A binder for this site on a START-like domain-containing protein from Bacteroidales has to meet two kinds of chemistry at once. A helix rich in aspartate and glutamate also exposes leucine and tyrosine, and the neighbouring strands present tryptophan, valine and polar amides. Carboxylates need water or polar partners, whereas nonpolar surfaces favour burial, and a 63-residue minibinder has little room in which to satisfy both. Every structure and outcome described here comes from a prediction model, and none is a laboratory measurement.

The target sequence is: MTKEKFHIEYDMRNTPVAMLWSYISTAYGLKEWFADNARQTGKEVVLDWNGVEQTVQIVAIRTDKFVRYHWAEENDKSYFELRISQSELTDGTMLTVTDFAEPDDVEEAKDLWNYQIETLQRILGCV

The starting binder is: NSDDDGGESTPEDAARKEELLAEARRLLPAAELAKLYRYRPLKTPKGAIKLIQRFIEKYRRRQ

Here is the predicted structure of the unmutated complex.
């Protein structure tokens, strides 16, 4: 495995934690910003982009804190994680993305996260 | 993204996109092809051309 772990922090301003949680931890929320469509059965979420289905598995979850997803087609232990915290400086809500990518792909992966999180921020009124 | 581009796609762009998608389907492993579909620029011909070219070029460098 040659993947690199990276983090991106996003300021979600005054978004209520429960609201942000519903968007990052449920298929109903994920289909609004992360994928074109989503449906969930147990700990599996089937995501759709451009008519192509891809499955993630929830591998760790703490209500109002974080959810960790594994791509079912990946044969390694990589994951992506969406973590909610409060800023000690502003008392605002922060969203931290953790992901893995090969070194050559890290910038591209960050660009994709920036686009997707921007959509989420627009929905929530953060931008 | 489409708002930043400002340009309209042409029939030539659509044909080029399909050509590049066909090449990507032949060349890329299933996992890489799946990643390609997650990208928002794929939704327009102009965005898709740049994106698909980048994926193909990256994969060829790794061979």
């Amino acid at each position: 495995m040659t993947k690199e772990k990276f983090h991106i922090e996003y300021d979600m301003r005054n978004t209520p934690v429960a609201m942000l949680w519903s968007y990052i931890s449920t298929a109903y929320g994920l289909k609004e910003w992360f994928a074109d469509n989503a449906r969930q059965t147990g700990k599996e979420v089937v995501l759709d982009w451009n008519g192509v289905e891809q499955t993630v598995q929830i591998v760790a979850i703490r209500t109002d804190k974080f959810v960790r997803y594994h791509w079912a087609e990946e044969n390694d232990k990589s994951y992506f994680e969406l973590r909610i915290s409060q800023s000690e400086l502003t008392d605002g809500t922060m969203l931290t993305v953790t992901d893995f990518a090969e070194p050559d792909d890290v910038e591209e992966a960050k660009d994709l996260w920036n686009y997707q999180i921007e959509t989420l921020q627009r929905i929530l009124g953060c931008v | 993204n489409s708002d930043d581009d400002g340009g309209e796609s042409t029939p030539e762009d659509a044909a080029r996109k399909e050509e590049l998608l066909a090449e990507a389907r032949r060349l890329l492993p299933a996992a890489e092809l799946a990643k390609l579909y997650r990208y928002r620029p794929l939704k327009t011909p102009k965005g898709a051309i740049k994106l698909i070219q980048r994926f193909i070029e990256k994969y060829r460098r790794r061979q």

Initially, the binder's helix 2 spans the site, with A34, Y37 and R38 facing the target's strands and Y39 against the target's E108 and L112. From helix 3, the binder's R54, K58 and R62 form salt bridges with the target's D105 and E108. All substitutions are in the binder, and each step is compared with the working design, the best ranked up to that point.

## Step 1: R40Y

R40, in helix 2, has no persistent partner on the target. With R40Y the modelled interface improves, and the substitution is carried forward. The tyrosine rests against the target's Y115, while the binder's R62 gains contact with the target's E102 and a salt bridge to D104. An aromatic ring plausibly covers the exposed tyrosine better than a flexible, charged side chain does.

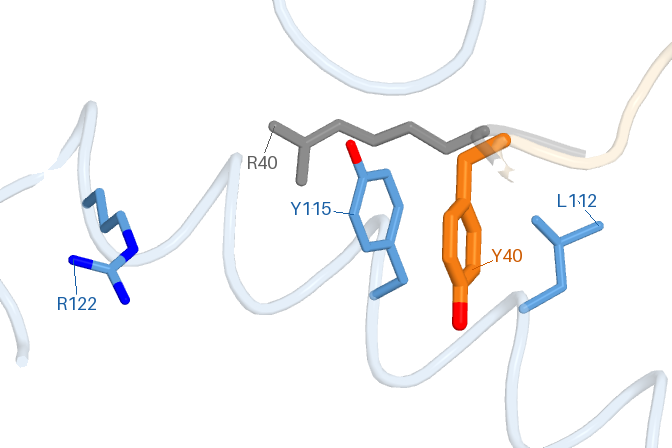
R40Y near the target's L112, Y115 and R122, with the old side chain gray, the new one orange and target residues blue. Each close-up shows one of several predicted models, with close polar atoms joined by dashes; some don't hold up in repeat predictions, and the text doesn't count them.

## Step 2: Y40F+L42G+K58Y

The binder's Y40 touches the target's Y115, and L42, in the loop after helix 2, touches the target's N50. K58, in helix 3, lies against the target's D104 and pairs with D105 and E108. Y40F+L42G+K58Y ranks far worse, and the model cannot place it reliably. Removing a positive charge from the acidic patch is a plausible cause, but the lost hydroxyl and the more flexible loop may also contribute.

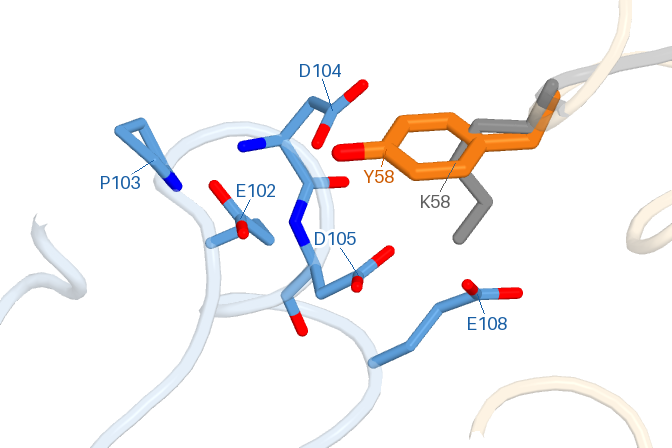
K58Y, laid onto the earlier design's pose, with the target's E102, P103, D104, D105 and E108.

## Step 3: F55Q

F55, in helix 3, only grazes the target's E108. The modelled interface deteriorates with F55Q. Glutamine finds no lasting partner and the binder shifts, gaining contacts with the target's E73, N50 and Y115 but losing the backbone hydrogen bonds from its A34 and Y37 to the target's Q54 and N50. The ring may help position the binder in this background, despite its marginal direct contact.

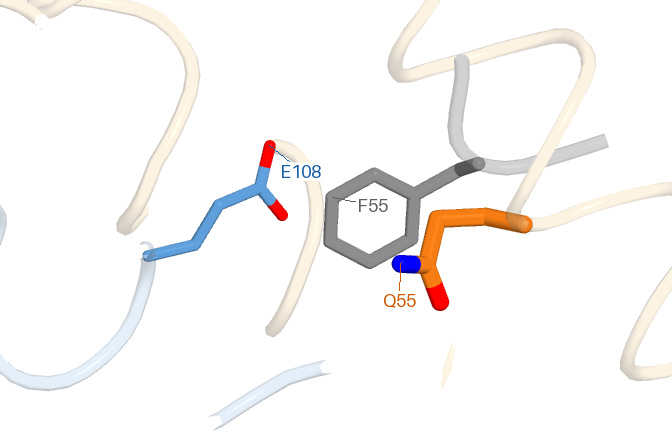
F55Q beside the target's E108.

## Step 4: A31S+Y37A+L42H

In helix 2, A31 brushes the target's E74, while Y37 touches the target's V52 and hydrogen-bonds through its backbone to N50. The binder's L42 also meets that asparagine. A31S+Y37A+L42H ranks better and becomes the working design.

The binder settles into a different position. S31 has no regular partner, A37 still touches the target's V52, and H42 lies against the target's L112 and Y115, the latter no longer contacted by the binder's Y40. The binder's K35 gains a salt bridge to the target's D105, and its Y39 reaches the target's A109. Its K43 gives up the target's D36 and pairs with E108. A smaller residue at 37 and a ring at 42 may allow a closer fit, although no substitution can be credited separately.

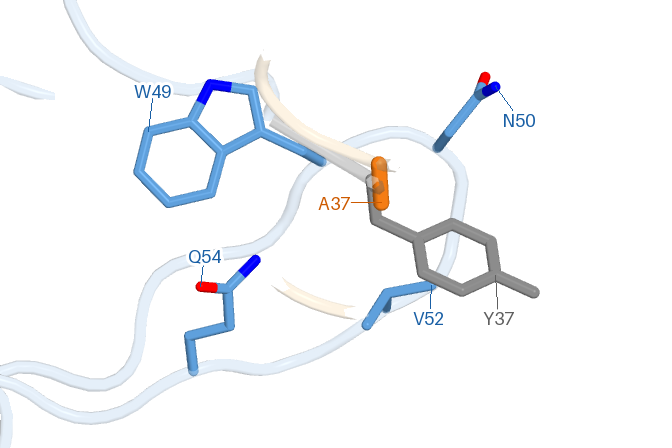
Y37A with the target's W49, N50, V52 and Q54.

## Step 5: A34L+Y40S+K43S

The binder's A34 sits against the target's Q54 and forms a backbone hydrogen bond with it. Y40 now skims the target's N50, and the loop residue K43 makes its salt bridge with the target's E108. Under A34L+Y40S+K43S the modelled interface deteriorates sharply, leaving no dependable placement. Leucine may crowd the strand where the backbone approaches it, though an aromatic ring and a charge pair disappear at the same time.

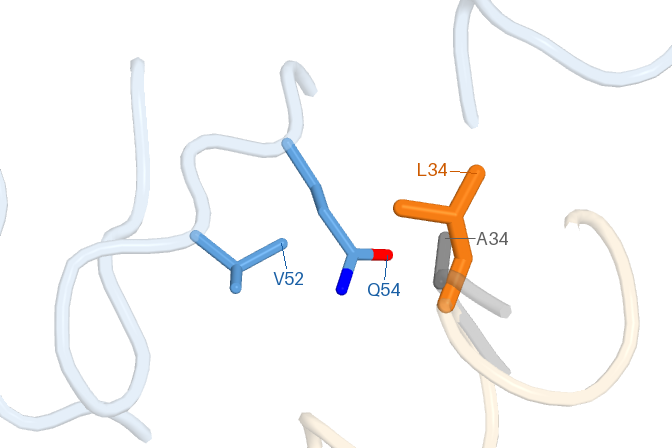
A34L next to the target's V52 and Q54.

## Step 6: K35R+R38H+R62K

The binder's K35 and R62 pair with the target's D105 and E102, respectively. R38, in helix 2, lies against the target's W49, Q54 and W71 and hydrogen-bonds to Q54. K35R+R38H+R62K ranks much worse, with no trustworthy arrangement of the complex. Two substitutions preserve charge, so suspicion falls on R38H, although it is not isolated. Arginine can lay its flat cationic group against tryptophan while donating hydrogen bonds, a role that the shorter, mostly neutral histidine would struggle to fill.

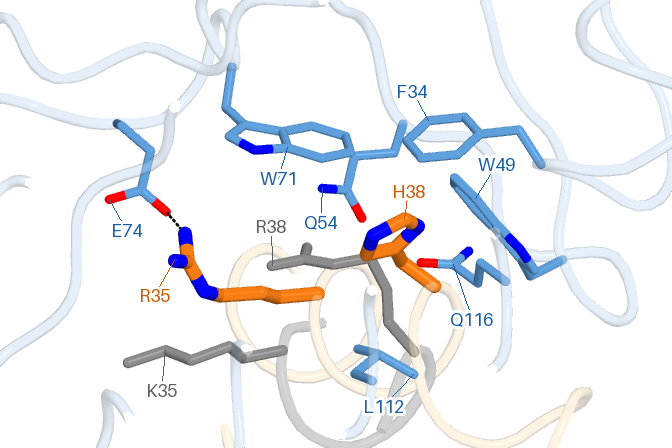
R38H and K35R with target residues including W49, Q54, W71 and E74.

## Step 7: R38Q+Y39H+P41Y

R38Q+Y39H+P41Y alters helix 2, where R38 meets the target's tryptophans, Y39 covers the target's E108, A109 and L112, and P41 touches the target's N50. The deterioration is large, and the model loses confidence in where the binder sits. Glutamine lacks arginine's charge and reach, and histidine offers less nonpolar surface than tyrosine, so the grip on both strand and helix may weaken. The added bulk at 41 is another possible cause.

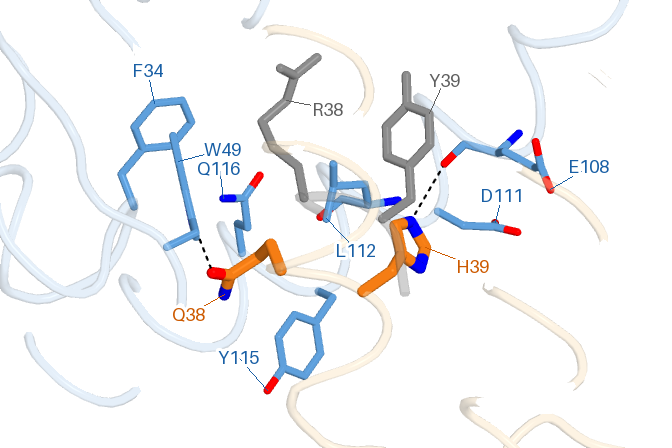
R38Q and Y39H with target residues including W49, E108, L112 and Y115.

## Step 8: A34T+P41L+L51F

The binder's A34 and P41 contact the target's Q54 and N50, while L51, in helix 3, leans on the target's E108. A34T+P41L+L51F ranks far below the working design and yields no reliable complex. Each substitution enlarges a contacting residue, which suggests crowding. Threonine's branched side chain is also less suited to a helix than alanine's methyl group.

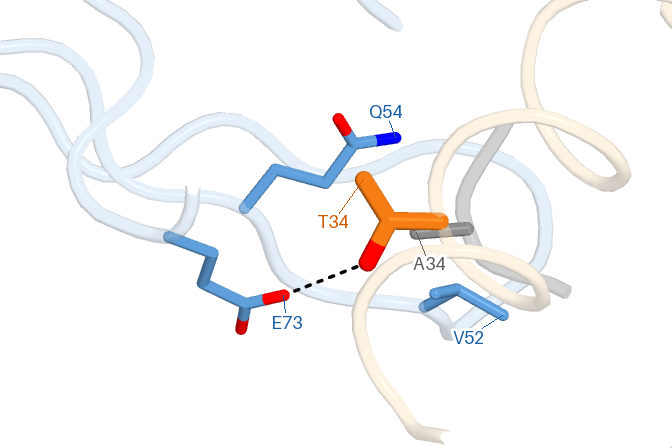
A34T near the target's V52, Q54 and E73.

## Step 9: F55Q

F55Q is now applied to the repositioned binder, whose F55 lightly touches the target's D105. It ranks worse. The glutamine does form a hydrogen bond to that aspartate, so the contacts do not explain the decline. A bond that replaces one to water may simply offer too little in exchange for the ring.

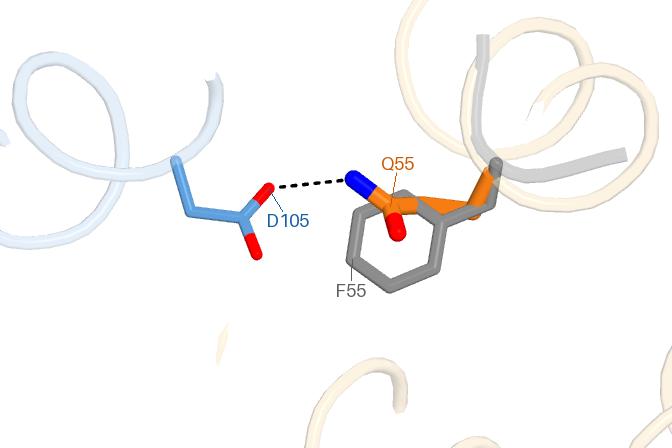
F55Q beside the target's D105.

## Step 10: E32R

E32, in helix 2, places a negative charge close to the target's E102. Reversing it with E32R makes the modelled interface deteriorate. R32 forms a salt bridge with the target's D105, while the binder's P41 loses contact with the target's N50. The new pairing may add little because the binder's K35 and K58 already serve that aspartate.

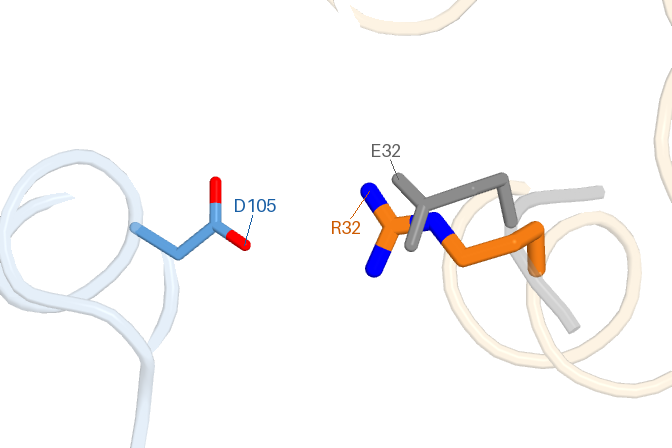
E32R with the target's D105.

## Step 11: K35Y+Y40H+K58R

The binder's K35 and K58 both pair with the target's D105, and K58 also bridges to E102 and touches D104. The binder's Y40 remains at the edge of the target's N50. K35Y+Y40H+K58R ranks far worse, and its position on the target is unresolved. Losing the charge at 35 could matter, as could fitting a broader cation among the carboxylates at 58, but neither is separable from the substitution at 40.

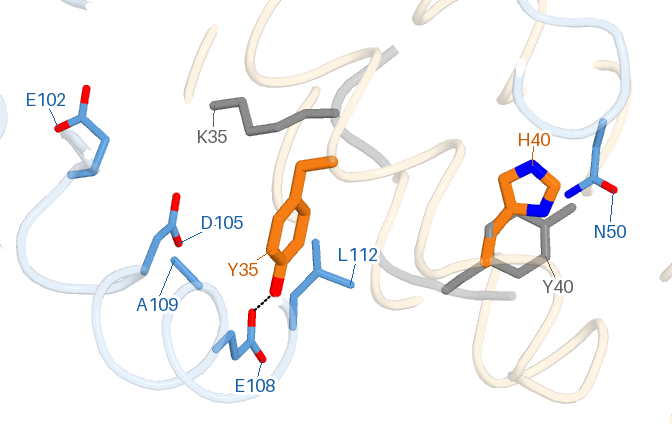
K35Y and Y40H with target residues including N50, E102, D105 and E108.

## Step 12: L51R

L51 lies against the target's E108, so L51R puts a cation beside a carboxylate. The modelled interface deteriorates severely, and no credible placement remains. This single substitution shows that charge complementarity is insufficient here. Leucine may provide a compact nonpolar fit or support the binder's own helices, and the target's E108 already has partners in the binder's K43 and R54.

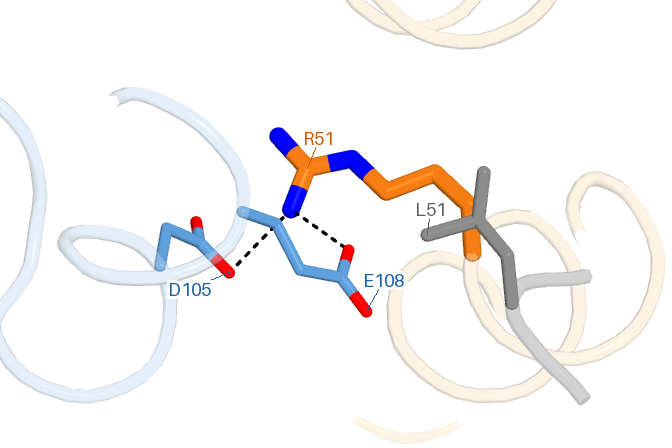
L51R near the target's D105 and E108.

## Step 13: A34P

A34P replaces the alanine whose side chain and backbone meet the target's Q54. The variant ranks worse, though it still has a defined position. Proline keeps the contact and backbone hydrogen bond with the target's Q54 and adds contact with V52. Since it loses neither interaction, the cost may come from strain in helix 2, where proline cannot donate the usual helical hydrogen bond.

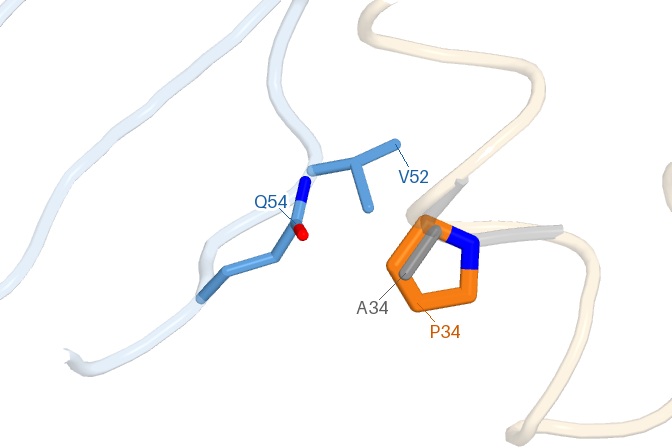
A34P against the target's V52 and Q54.

## Step 14: A34V+K35R+Y39F

This step changes the binder's A34 at the target's Q54, its K35 at the target's D105, and its Y39 over the target's E108, A109 and L112. With A34V+K35R+Y39F the modelled interface deteriorates greatly, and the model settles on no convincing arrangement. Valine, like leucine and threonine, may fit poorly at 34. However, K35R also appeared in step 6, and the missing tyrosine hydroxyl cannot be discounted.

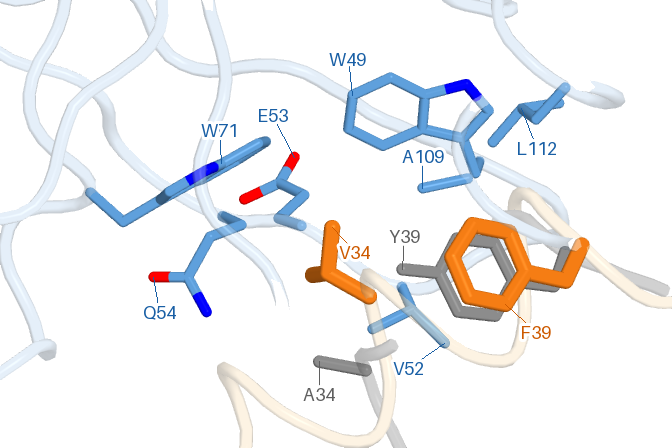
Y39F and A34V with target residues including V52, Q54, A109 and L112.

## Step 15: P41S+Q53R+F55Q

The binder's P41 touches the target's N50. In helix 3, Q53 has no consistent target contact and F55 grazes the target's D105. P41S+Q53R+F55Q improves the modelled interface, and all three substitutions enter the working design.

S41 lightly contacts the target's W49, N50 and L112, R53 remains unpaired with the target, and Q55 hydrogen-bonds to the target's D105. The binder's A37 gains a backbone hydrogen bond to the target's N50, against which Y40 now rests, while the backbone bond from A34 to the target's Q54 is lost. Because F55Q alone ranked worse, the gain probably depends on one or both companions. Serine may relax the end of helix 2, and arginine may add long-range attraction to the acidic surface.

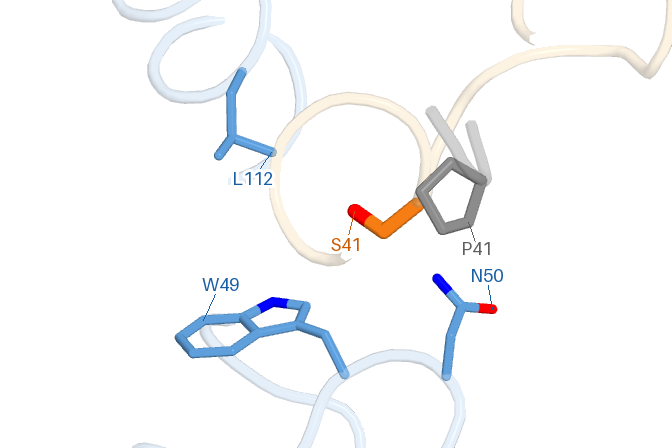
P41S among the target's W49, N50 and L112.

## Step 16: E32R+T44K+I49V

The binder's E32 is still near the target's E102, whereas T44 in the loop and I49 in helix 3 have no stable target contacts. E32R+T44K+I49V ranks about the same and is not retained. R32 bridges to the target's E102 and the binder's R62 gains a bridge to the target's D104, while K44 and V49 stay out of contact. The extra charge pairs may be too exposed to water to contribute much.

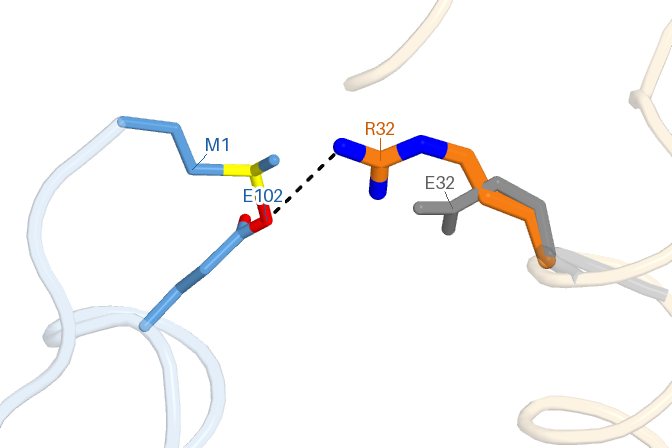
E32R with the target's M1 and E102.

## Step 17: E8D+E32R+I49V

E8D+E32R+I49V combines the same charge reversal near the target's E102 with substitutions at E8, in a loop, and I49, neither of which engages the target. The modelled interface is essentially unchanged, and the working design stands. The same salt bridges appear, and the binder's D8 and V49 find no partners. As in the other E32R variants, removing an apparent repulsion brings no net benefit.

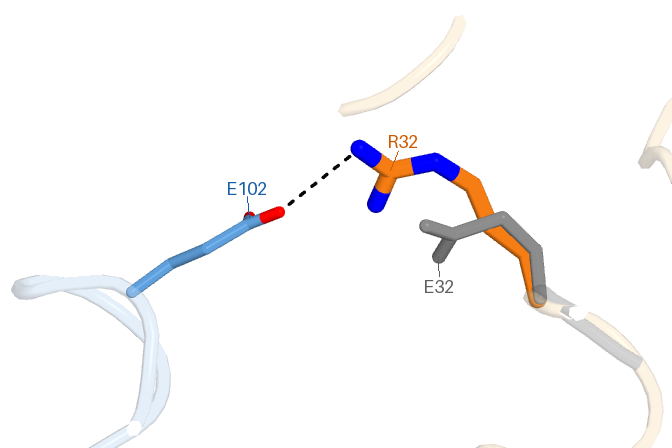
E32R beside the target's E102.

## Step 18: R38H+Y40W+L51F

The binder's R38 lies against the target's W49, Q54 and W71, its Y40 against the target's N50, and its L51 against the target's E108. R38H+Y40W+L51F ranks far worse, with no secure placement. Losing arginine's fit against the tryptophans is again a plausible cause, although the larger side chains at 40 and 51 could also obstruct the interface.

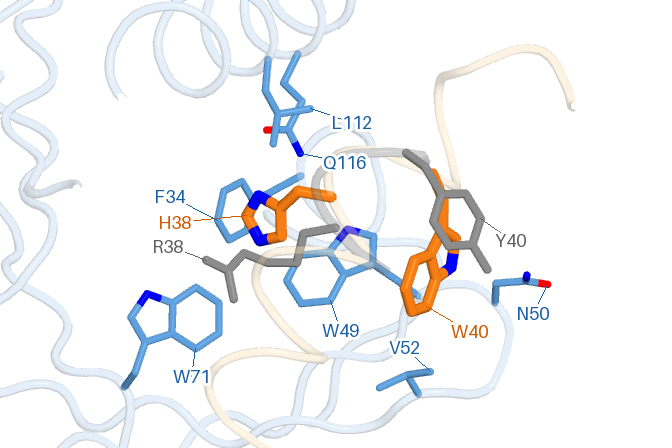
R38H and Y40W with target residues including W49, N50, V52 and W71.

## What the target asks of a binder

The best design overall comes from step 15 and carries A31S+Y37A+R40Y+P41S+L42H+Q53R+F55Q. It ranks far better than the starting binder, and its interface is predicted with confidence.

The final sequence is: NSDDDGGESTPEDAARKEELLAEARRLLPASELAKLARYYSHKTPKGAIKLIRRQIEKYRRRQ

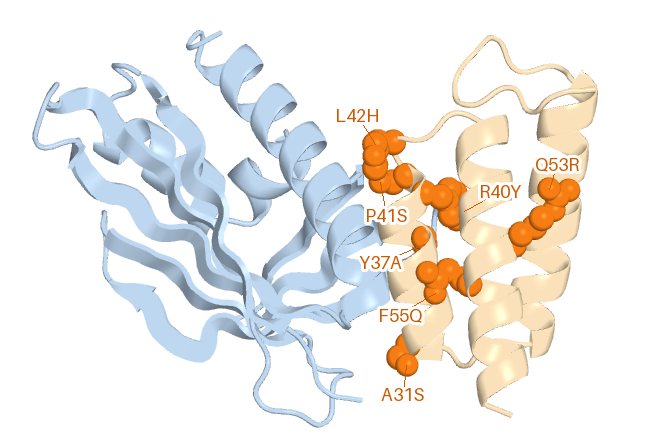
The final complex, with the target pale blue, the binder pale orange and side chains that differ from the start as orange spheres.

Facing the target's strands, the predictions favour arginine at binder position 38, against the target's W49, Q54 and W71, flanked by alanines at 34 and 37. Every replacement of R38 ranks far worse, though always alongside other substitutions. Over the target's A109, L112 and Y115, they favour the rings of the binder's Y39 and H42, while Y40 and a small S41 sit by the target's N50.

The acidic patch of target residues E102, D104, D105 and E108 is met by the binder's K35, K43, R54, K58 and R62, with a nonpolar L51 among them. Q55 adds a hydrogen bond, but is favoured only together with P41S+Q53R.

The clearest things to avoid are arginine at 51 and proline at 34, each unfavourable alone. Combined substitutions also argue, less directly, against bulk at 34 or 51, replacing Y39 and removing the interface lysines. Further positive charge is no general remedy, since arginine at 32 makes a salt bridge in every variant that carries it without improving the modelled interface.